# Side-chain swaps in an antibody Fv against a Collinsella HicA family toxin

The starting design is an antibody Fv modelled against a type II toxin-antitoxin system HicA family toxin from Collinsella. Its heavy chain sits on a target helix, while its light chain reaches the neighbouring strands.

Target sequence: MPLSYQELIEEIFAHGGTFVRHGRSHDQYASASGEPIWVPRHRGDAPKGLERKVFKQLRLGEQGLRRVK

Starting design: VH: EVQLVQSGAEVKKPGESLKISCKGSGYSSTRSWIGWVRQMPGKGLEWMGIIYLSYGTKRYSPSFQGQVTISADKSITTAYLQWSSLKASDTAMYYCARVRITRGIDYWGQGTLVTVSS VL: DIVMTQTPLSSPVTLGQPASISCRSSQSLYGGGNKNYLSWLQQRPGQPPRLLIYDASTRASGVPDRFSGSGAGTDFTLKISRVEAEDVGVYYCMQYIQIPFTFGGGTKVEIK

Co-folded model of the target and the binder:
Amino acid sequence: MPLSYQELIEEIFAHGGTFVRHGRSHDQYASASGEPIWVPRHRGDAPKGLERKVFKQLRLGEQGLRRVK
Amino acid sequence: EVQLVQSGAEVKKPGESLKISCKGSGYSSTRSWIGWVRQMPGKGLEWMGIIYLSYGTKRYSPSFQGQVTISADKSITTAYLQWSSLKASDTAMYYCARVRITRGIDYWGQGTLVTVSS
Amino acid sequence: DIVMTQTPLSSPVTLGQPASISCRSSQSLYGGGNKNYLSWLQQRPGQPPRLLIYDASTRASGVPDRFSGSGAGTDFTLKISRVEAEDVGVYYCMQYIQIPFTFGGGTKVEIK
């Protein structure tokens, strides 16, 4: 089941991410390591490709953090 | 119907340990944060920290970092707040709250009064 | 940390008259999704807080329409159009644009 845009943002924060700034049509977040993550300002479900890209960035940015079981 | 039910009031002495609980029901627990808020007698609200139930990721306010431990058991939709050694200045009402980072706080527990005195 | 400043500290109001509470933040609360990340909470005497307004102006479910929120960026206002006895309590603004969340100092509304 795909995540909504809001749920994707919740996941960014859950992996140590933060909101950085507005772009023209996207909002910029940062991973725990400071890598930029761009999320379109849309409602509803996030595209599958965006979800996969963001989770890949979150995993790469978690070098100093570990998921707690 | 969303509910947050906290453990009962506690009367403790300085130096004792304590773990209080916040059990949620009526919502999907895995994509929610539970936050803890302190209210000292006659004072306002102070944010202590939050935990993401799915992963156990936690973030503390700086003044509470190292002062308390926030934890969770997602299998029973429960968050915990604990002290290893209570001080008289820990006397306060403690609230848990359901948090969505994109929505703020939408539900509050009933509060747990902790009294620490000699 | 984002500092939240509420005024007034106390608002004694004649029953049926309006009340207005101001909240200012030390940084903009305008964030992702073109929203202002500001909530208003009500705490009646002896009760836990409850959510009144989120996203600066959206009433939570079950909140009477005499409560309205407005503002953007760093300046926000809660208005109660006609204060009722049940509205007595302390009102807090809270920012949730960044962790740690922070609260205003509170405004006590009371009937004079």

Binder residues carry the prefix H: (heavy) or L: (light), and target residues have none. Numbering runs sequentially along each chain rather than following an antibody scheme.

On the helix, Glu10 forms hydrogen bonds with H:Trp33, H:Thr102 and the backbone of H:Ile101. Glu11 makes a salt bridge with H:Arg31 and hydrogen bonds with H:Tyr52 and H:Tyr55. Around these acids, the heavy chain covers nonpolar Ile9, Phe13 and Ala14, while the light-chain loop CDR-L1 meets His22 and Asp27.

All structures and binding effects here are computed, not measured. Each step alters the parent, meaning the best design up to that point.

## 1. L:G31I

The L:G31I swap is predicted to diminish binding and is not kept. In the parent, this CDR-L1 glycine hydrogen-bonds to His22 through its backbone. The variant cannot be placed reliably, so its contacts are unknown, but a branched side chain may crowd the site or restrict the loop's shape.

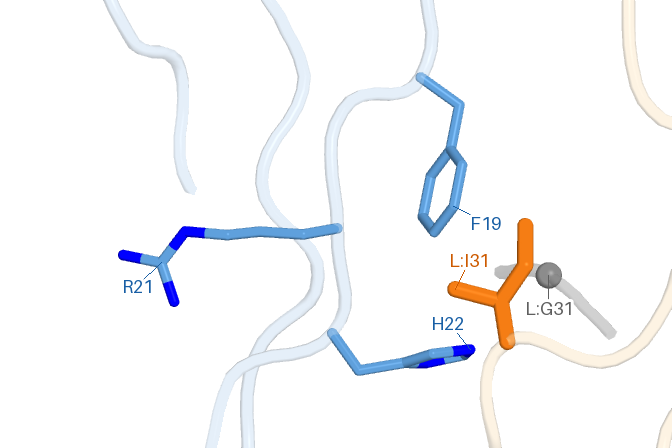
L:G31I overlaid on the parent's pose near Phe19, Arg21 and His22, with the old side chain gray, the new one orange and target residues blue. These views use one predicted model apiece and draw its polar contacts as dashes; the text goes by what most predictions agree on, which may be fewer bonds.

## 2. H:T102G

With H:T102G, predicted binding is about the same, and the parent stays. The CDR-H3 threonine rests against Ile9 and hydrogen-bonds to Glu10, whereas glycine only grazes Gln6. The pose shifts, breaking the bonds from H:Tyr52 to Glu11 and L:Gly33 to Asp27. New contacts may compensate: H:Arg31 pairs with Glu10, H:Arg59 bonds to the Gly17 backbone, and L:Ile97 meets Phe19.

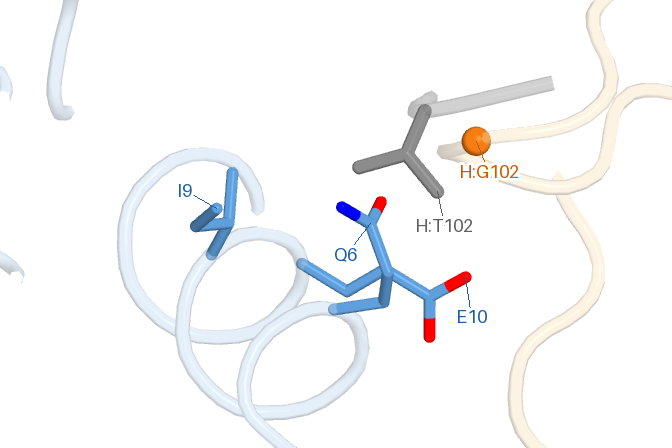
H:T102G with target residues Gln6, Ile9 and Glu10.

## 3. L:G33Q

L:G33Q is predicted to boost binding and becomes part of the parent. The backbone hydrogen bond from this CDR-L1 position to Asp27 survives. Glutamine adds packing against Ile9 and Arg41, plus hydrogen bonds to the backbones of Pro40 and His42. Its flexible, amide-tipped side chain probably helps by reaching a target loop that glycine cannot.

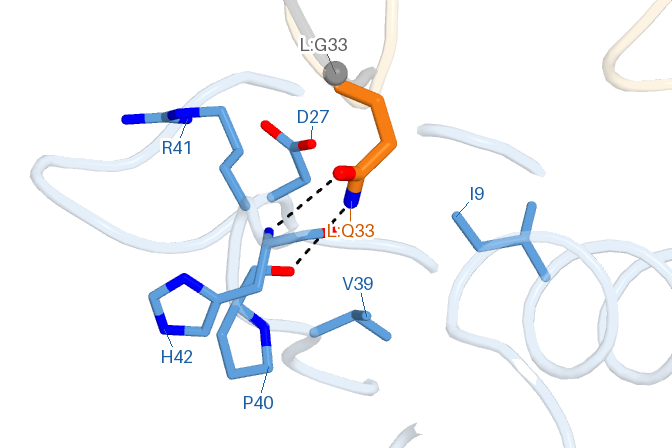
L:G33Q among target residues Ile9, Asp27, Pro40, Arg41 and His42.

## 4. L:Q33H

Swapping in histidine, L:Q33H, leaves predicted binding essentially unchanged, so glutamine is retained. Histidine preserves the bonds to Asp27 and the His42 backbone and still lies against Arg41, but gives up Ile9 and Pro40. Another medium-sized polar side chain appears able to do much the same job.

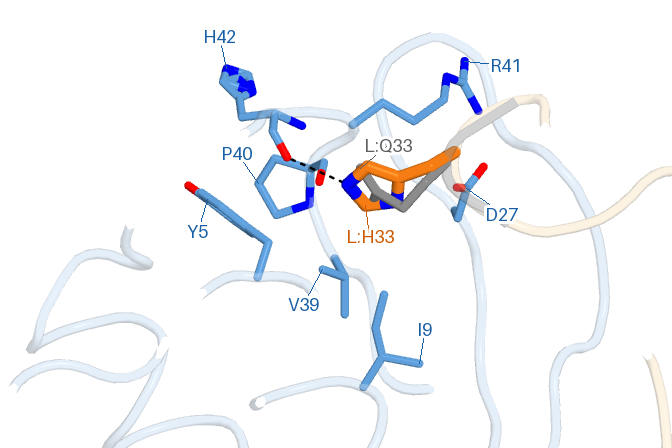
L:Q33H with target residues Ile9, Asp27, Pro40, Arg41 and His42.

## 5. H:R100K

The H:R100K swap is predicted to boost binding and is carried forward. Arginine at this CDR-H3 position only brushes Glu10, while lysine packs against it. Either residue offers a positive charge near the acidic helix, so the gain may reflect how the slimmer lysine fits this version of the loop.

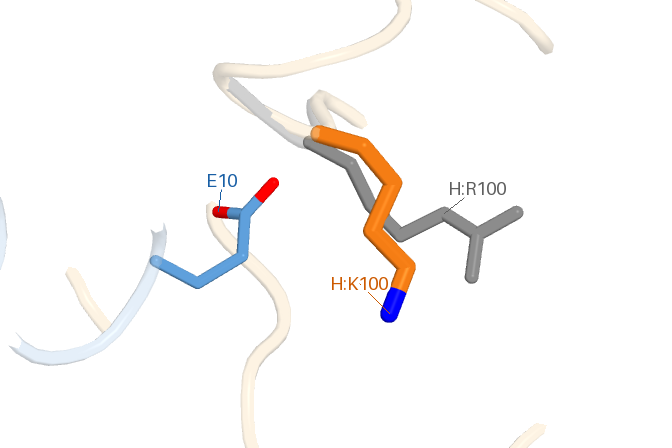
H:R100K beside target residue Glu10.

## 6. H:W33F

H:W33F is expected to diminish binding, and the parent keeps tryptophan. In CDR-H1, the indole hydrogen-bonds to Glu10 and covers Phe13 and Ala14. Phenylalanine, smaller and lacking a ring NH, holds only Ala14. Although H:Lys100 gains a salt bridge to Glu10, the backbones of H:Ile101 and H:Thr102 release that residue, and H:Thr102 leaves Ile9. Tryptophan may therefore also help seat CDR-H3.

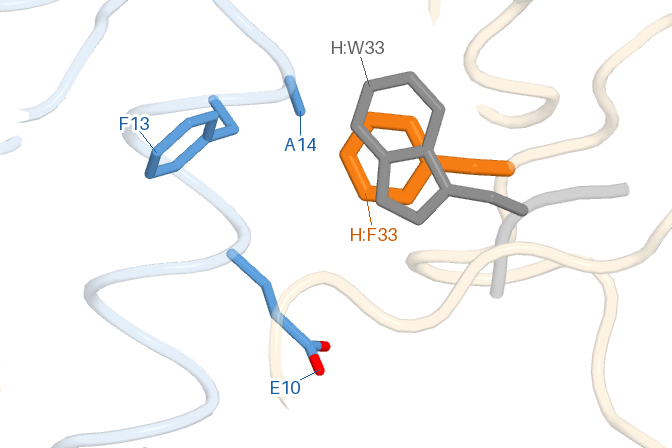
H:W33F with target residues Glu10, Phe13 and Ala14.

## 7. H:R59E

The charge reversal H:R59E is predicted to diminish binding sharply and is discarded. In the parent, this CDR-H2 arginine hydrogen-bonds to the backbones of Phe13 and Gly17 and lies against Gly16. No dependable pose emerges for the variant. Glutamate cannot donate such bonds, and its charge probably suits the exposed carbonyls at the helix end poorly.

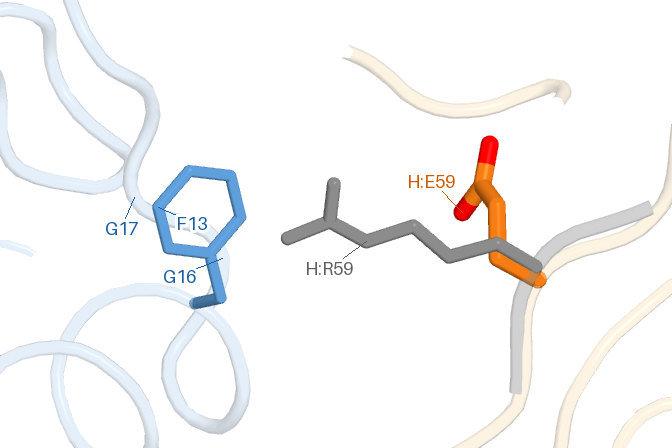
H:R59E overlaid on the parent's pose near target residues Phe13, Gly16 and Gly17.

## 8. L:Y30F

L:Y30F has little predicted effect on binding, and the parent is unchanged. Tyrosine and phenylalanine each rest against His22 from CDR-L1. This suggests that the aromatic ring supplies the contact and that the hydroxyl contributes little.

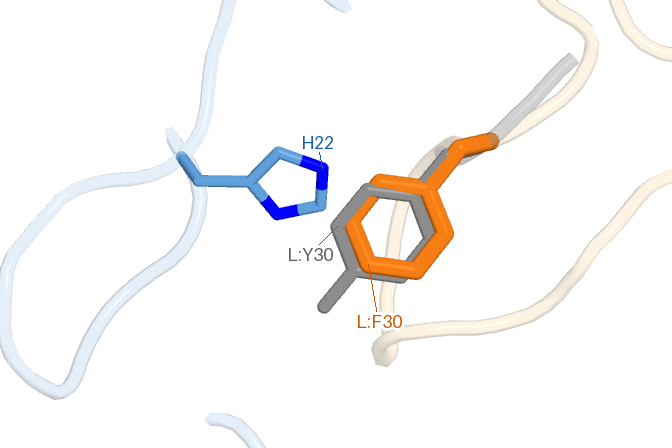
L:Y30F beside target residue His22.

## 9. L:Q33W

For L:Q33W, the prediction is diminished binding, so glutamine stays. Tryptophan lies against Arg41 and His42 but loses glutamine's hydrogen bonds and its contact with Ile9. The pose also moves, and L:Tyr30 and L:Gly31 lose their hold on His22. The large ring seems to fit only at the expense of the rest of CDR-L1.

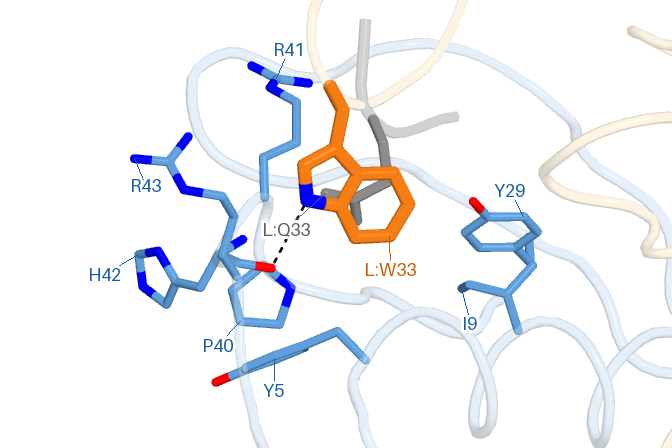
L:Q33W among target residues Ile9, Tyr29, Pro40, Arg41 and His42.

## 10. H:I101R

The H:I101R swap is predicted to diminish binding greatly and is not adopted. This CDR-H3 isoleucine packs against Glu10 and Phe13 while its backbone bonds to Glu10. The arginine variant has no reliable placement. Despite the nearby acid, the side chain's role here seems to be nonpolar packing, for which a long, charged residue is ill suited.

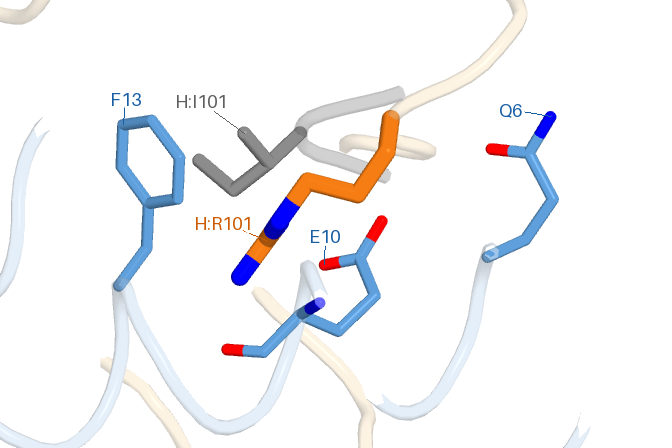
H:I101R overlaid on the parent's pose near target residues Gln6, Glu10 and Phe13.

## 11. H:Y55R

After H:Y55R, predicted binding holds roughly level, and tyrosine remains in the parent. Either residue reaches from CDR-H2 to Ala14 and His15. Arginine gives up tyrosine's packing and hydrogen bond with Glu11, but bonds to His15 and forms a salt bridge with Glu62. The gains and losses appear to balance.

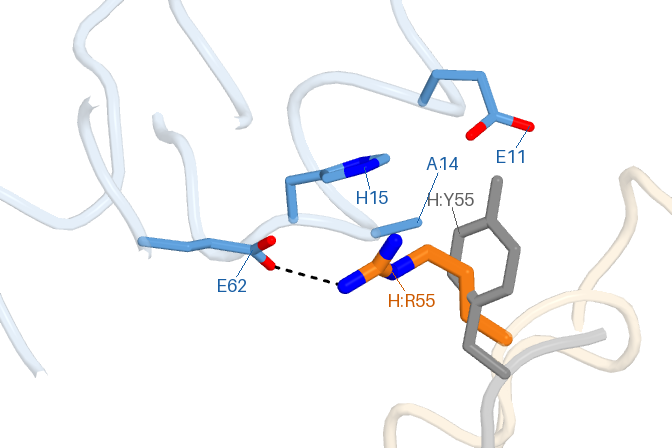
H:Y55R with target residues Glu11, Ala14, His15 and Glu62.

## 12. H:I101N

H:I101N is predicted to diminish binding severely, so isoleucine is kept. The Fv adopts a different pose in which asparagine meets His22 instead of Glu10 and Phe13. Asparagine is close to isoleucine in size but much more polar, which supports the inference from step 10 that this site prefers nonpolar packing.

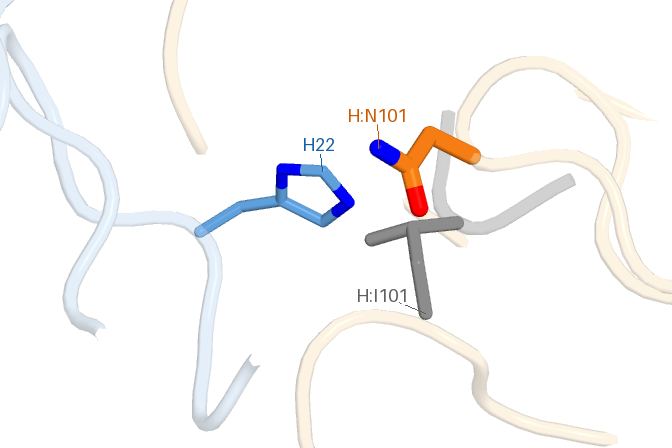
H:I101N near target residue His22, with the parent overlaid on the variant's pose.

## 13. L:Q33A

With L:Q33A, binding is expected to diminish steeply, and the swap is dropped. The variant yields no trustworthy pose. A methyl group cannot reproduce glutamine's bonds to Pro40 and His42, but the starting glycine lacks them too. The contacts alone therefore do not explain so large a loss.

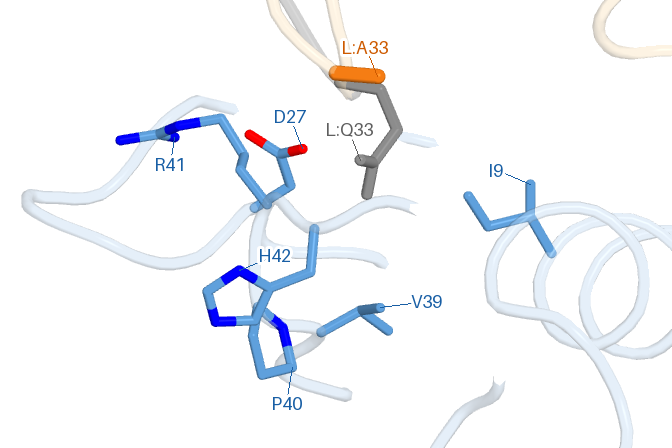
L:Q33A overlaid on the parent's pose near target residues Ile9, Asp27, Pro40, Arg41 and His42.

## 14. L:G31V

The L:G31V swap is predicted to diminish binding, and glycine stays. Its backbone bond to His22 gives way to a glancing touch from valine. The pose shifts, H:Thr102 loses its hydrogen bonding to Glu10, and L:Gln33 leaves Ile9. Together with step 1, this suggests that a branched side chain here disturbs the seating of the Fv.

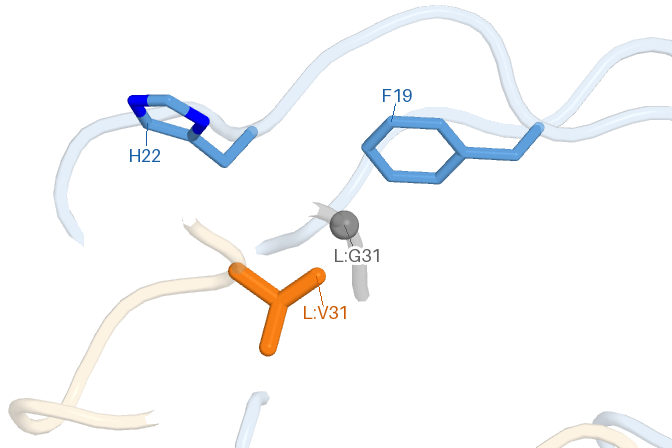
L:G31V with target residues Phe19 and His22.

## 15. H:R31K/H:Y52F/H:I101T

Together, H:R31K/H:Y52F/H:I101T are predicted to diminish binding strongly, and none is kept. H:Lys31 pairs with Glu7, replacing arginine's salt bridge to Glu11 and packing against Leu3 and Glu7. H:Phe52 keeps Ala14 but has no hydroxyl for Glu11. H:Thr101 still meets Glu10 and Phe13, bonding to Glu10 through its side chain instead of its backbone.

In the shifted pose, H:Lys100 gains a salt bridge to Glu10, while H:Trp33, H:Thr57 and H:Arg59 lose hydrogen bonds to the helix. A looser hold on Glu11 may contribute, but no single swap can be blamed.

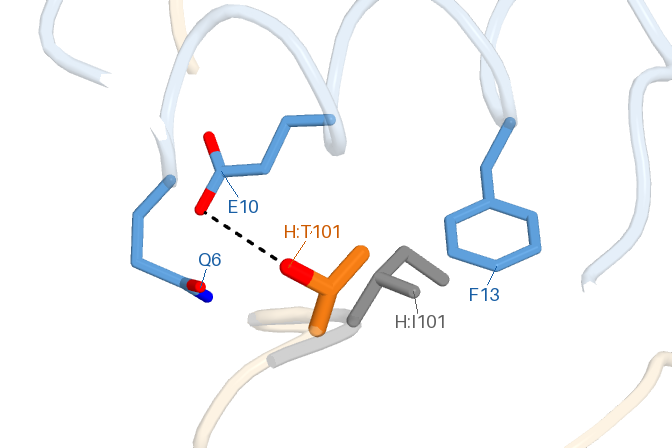
H:I101T with target residues Gln6, Glu10 and Phe13.

## 16. H:W33K

H:W33K is expected to diminish binding substantially, leaving the parent as it is. The variant's position on the target is uncertain. Lysine could in principle pair with Glu10, but it lacks the flat surface that tryptophan lays over Phe13 and Ala14. Taken with step 6, the site appears to need a broad ring and a hydrogen-bond donor together.

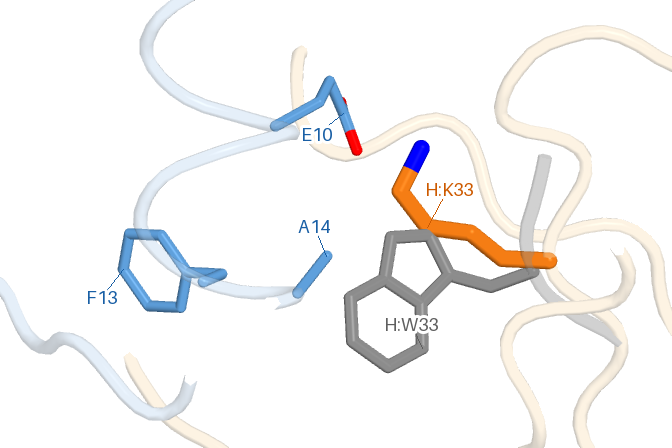
H:W33K overlaid on the parent's pose near target residues Glu10, Phe13 and Ala14.

## 17. L:Y37R

The L:Y37R swap is predicted to boost binding and enters the parent. Neither residue at this CDR-L1 position makes lasting contact with the target. Elsewhere, H:Arg59 loses its bond to Phe13, and L:Gln33 loses its bond to Pro40 and its packing against Arg41. These changes do not account for the gain, which may be indirect.

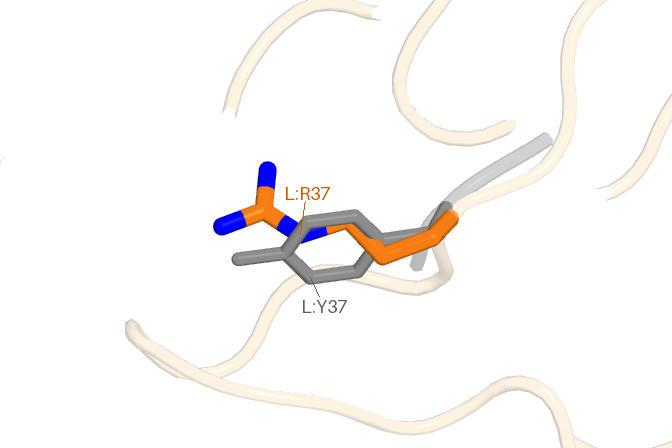
L:Y37R, with no target residue close enough to be drawn.

## 18. H:S54R/H:K100R/H:I101M

In combination, H:S54R/H:K100R/H:I101M are predicted to boost binding, and all are kept. In CDR-H2, H:Arg54 just reaches Glu11, where serine has no stable contact. H:Arg100 reverses step 5 and now packs against Glu10, which the parent's lysine by this stage only skims. H:Met101 preserves isoleucine's backbone bond to Glu10 and its packing against Glu10 and Phe13.

Extra positive charge near the acids and a more flexible nonpolar side chain could each help, but their effects cannot be separated.

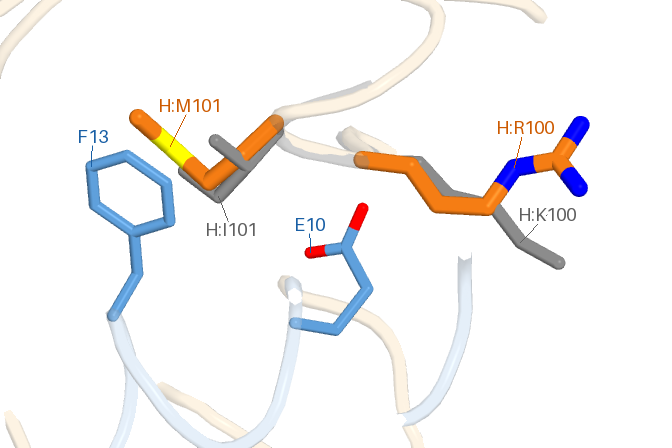
H:K100R/H:I101M with target residues Glu10 and Phe13.

## The resulting design and what the target favors

The best design comes from step 18 and differs from the start by H:S54R/H:I101M/L:G33Q/L:Y37R. These swaps together are predicted to boost binding greatly, and the interface is modelled with confidence.

Final design: VH: EVQLVQSGAEVKKPGESLKISCKGSGYSSTRSWIGWVRQMPGKGLEWMGIIYLRYGTKRYSPSFQGQVTISADKSITTAYLQWSSLKASDTAMYYCARVRMTRGIDYWGQGTLVTVSS VL: DIVMTQTPLSSPVTLGQPASISCRSSQSLYGGQNKNRLSWLQQRPGQPPRLLIYDASTRASGVPDRFSGSGAGTDFTLKISRVEAEDVGVYYCMQYIQIPFTFGGGTKVEIK

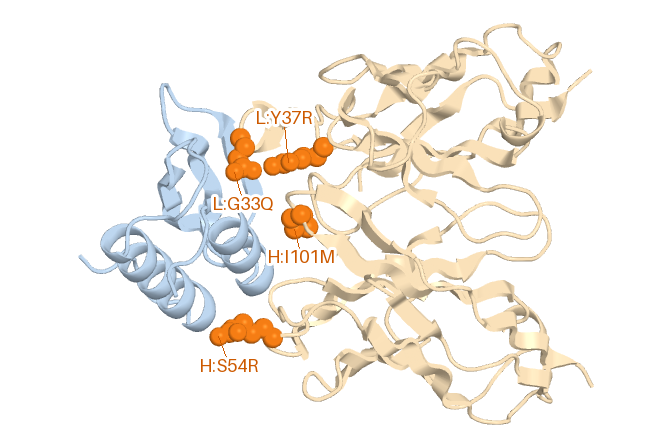
The whole final complex, with the target pale blue, the binder pale orange and side chains that differ from the start as orange spheres.

The predictions favor a binder that surrounds Glu10 and Glu11 with hydrogen-bond donors and positive charge while covering Ile9, Phe13 and Ala14. H:Trp33 serves both purposes, alongside a nonpolar isoleucine or methionine at H:101 and a basic residue at H:100, where the choice of lysine or arginine may depend on the neighbours. H:Arg31, H:Tyr52 and H:Tyr55 hold Glu11. Arginine at H:55 and glycine at H:102 are tolerated, apparently because other contacts compensate.

In CDR-L1, the predictions favor glycine at L:31 and a medium-sized polar residue, glutamine or histidine, at L:33. Tyrosine and phenylalanine serve about equally at L:30, and arginine is preferred to tyrosine at L:37 for reasons that remain unclear.

They disfavor branched residues at L:31, alanine or tryptophan at L:33, phenylalanine or lysine at H:33, glutamate at H:59, and arginine or asparagine at H:101. Even beside this acidic helix, positive charge is disfavored where it replaces the packing against Phe13.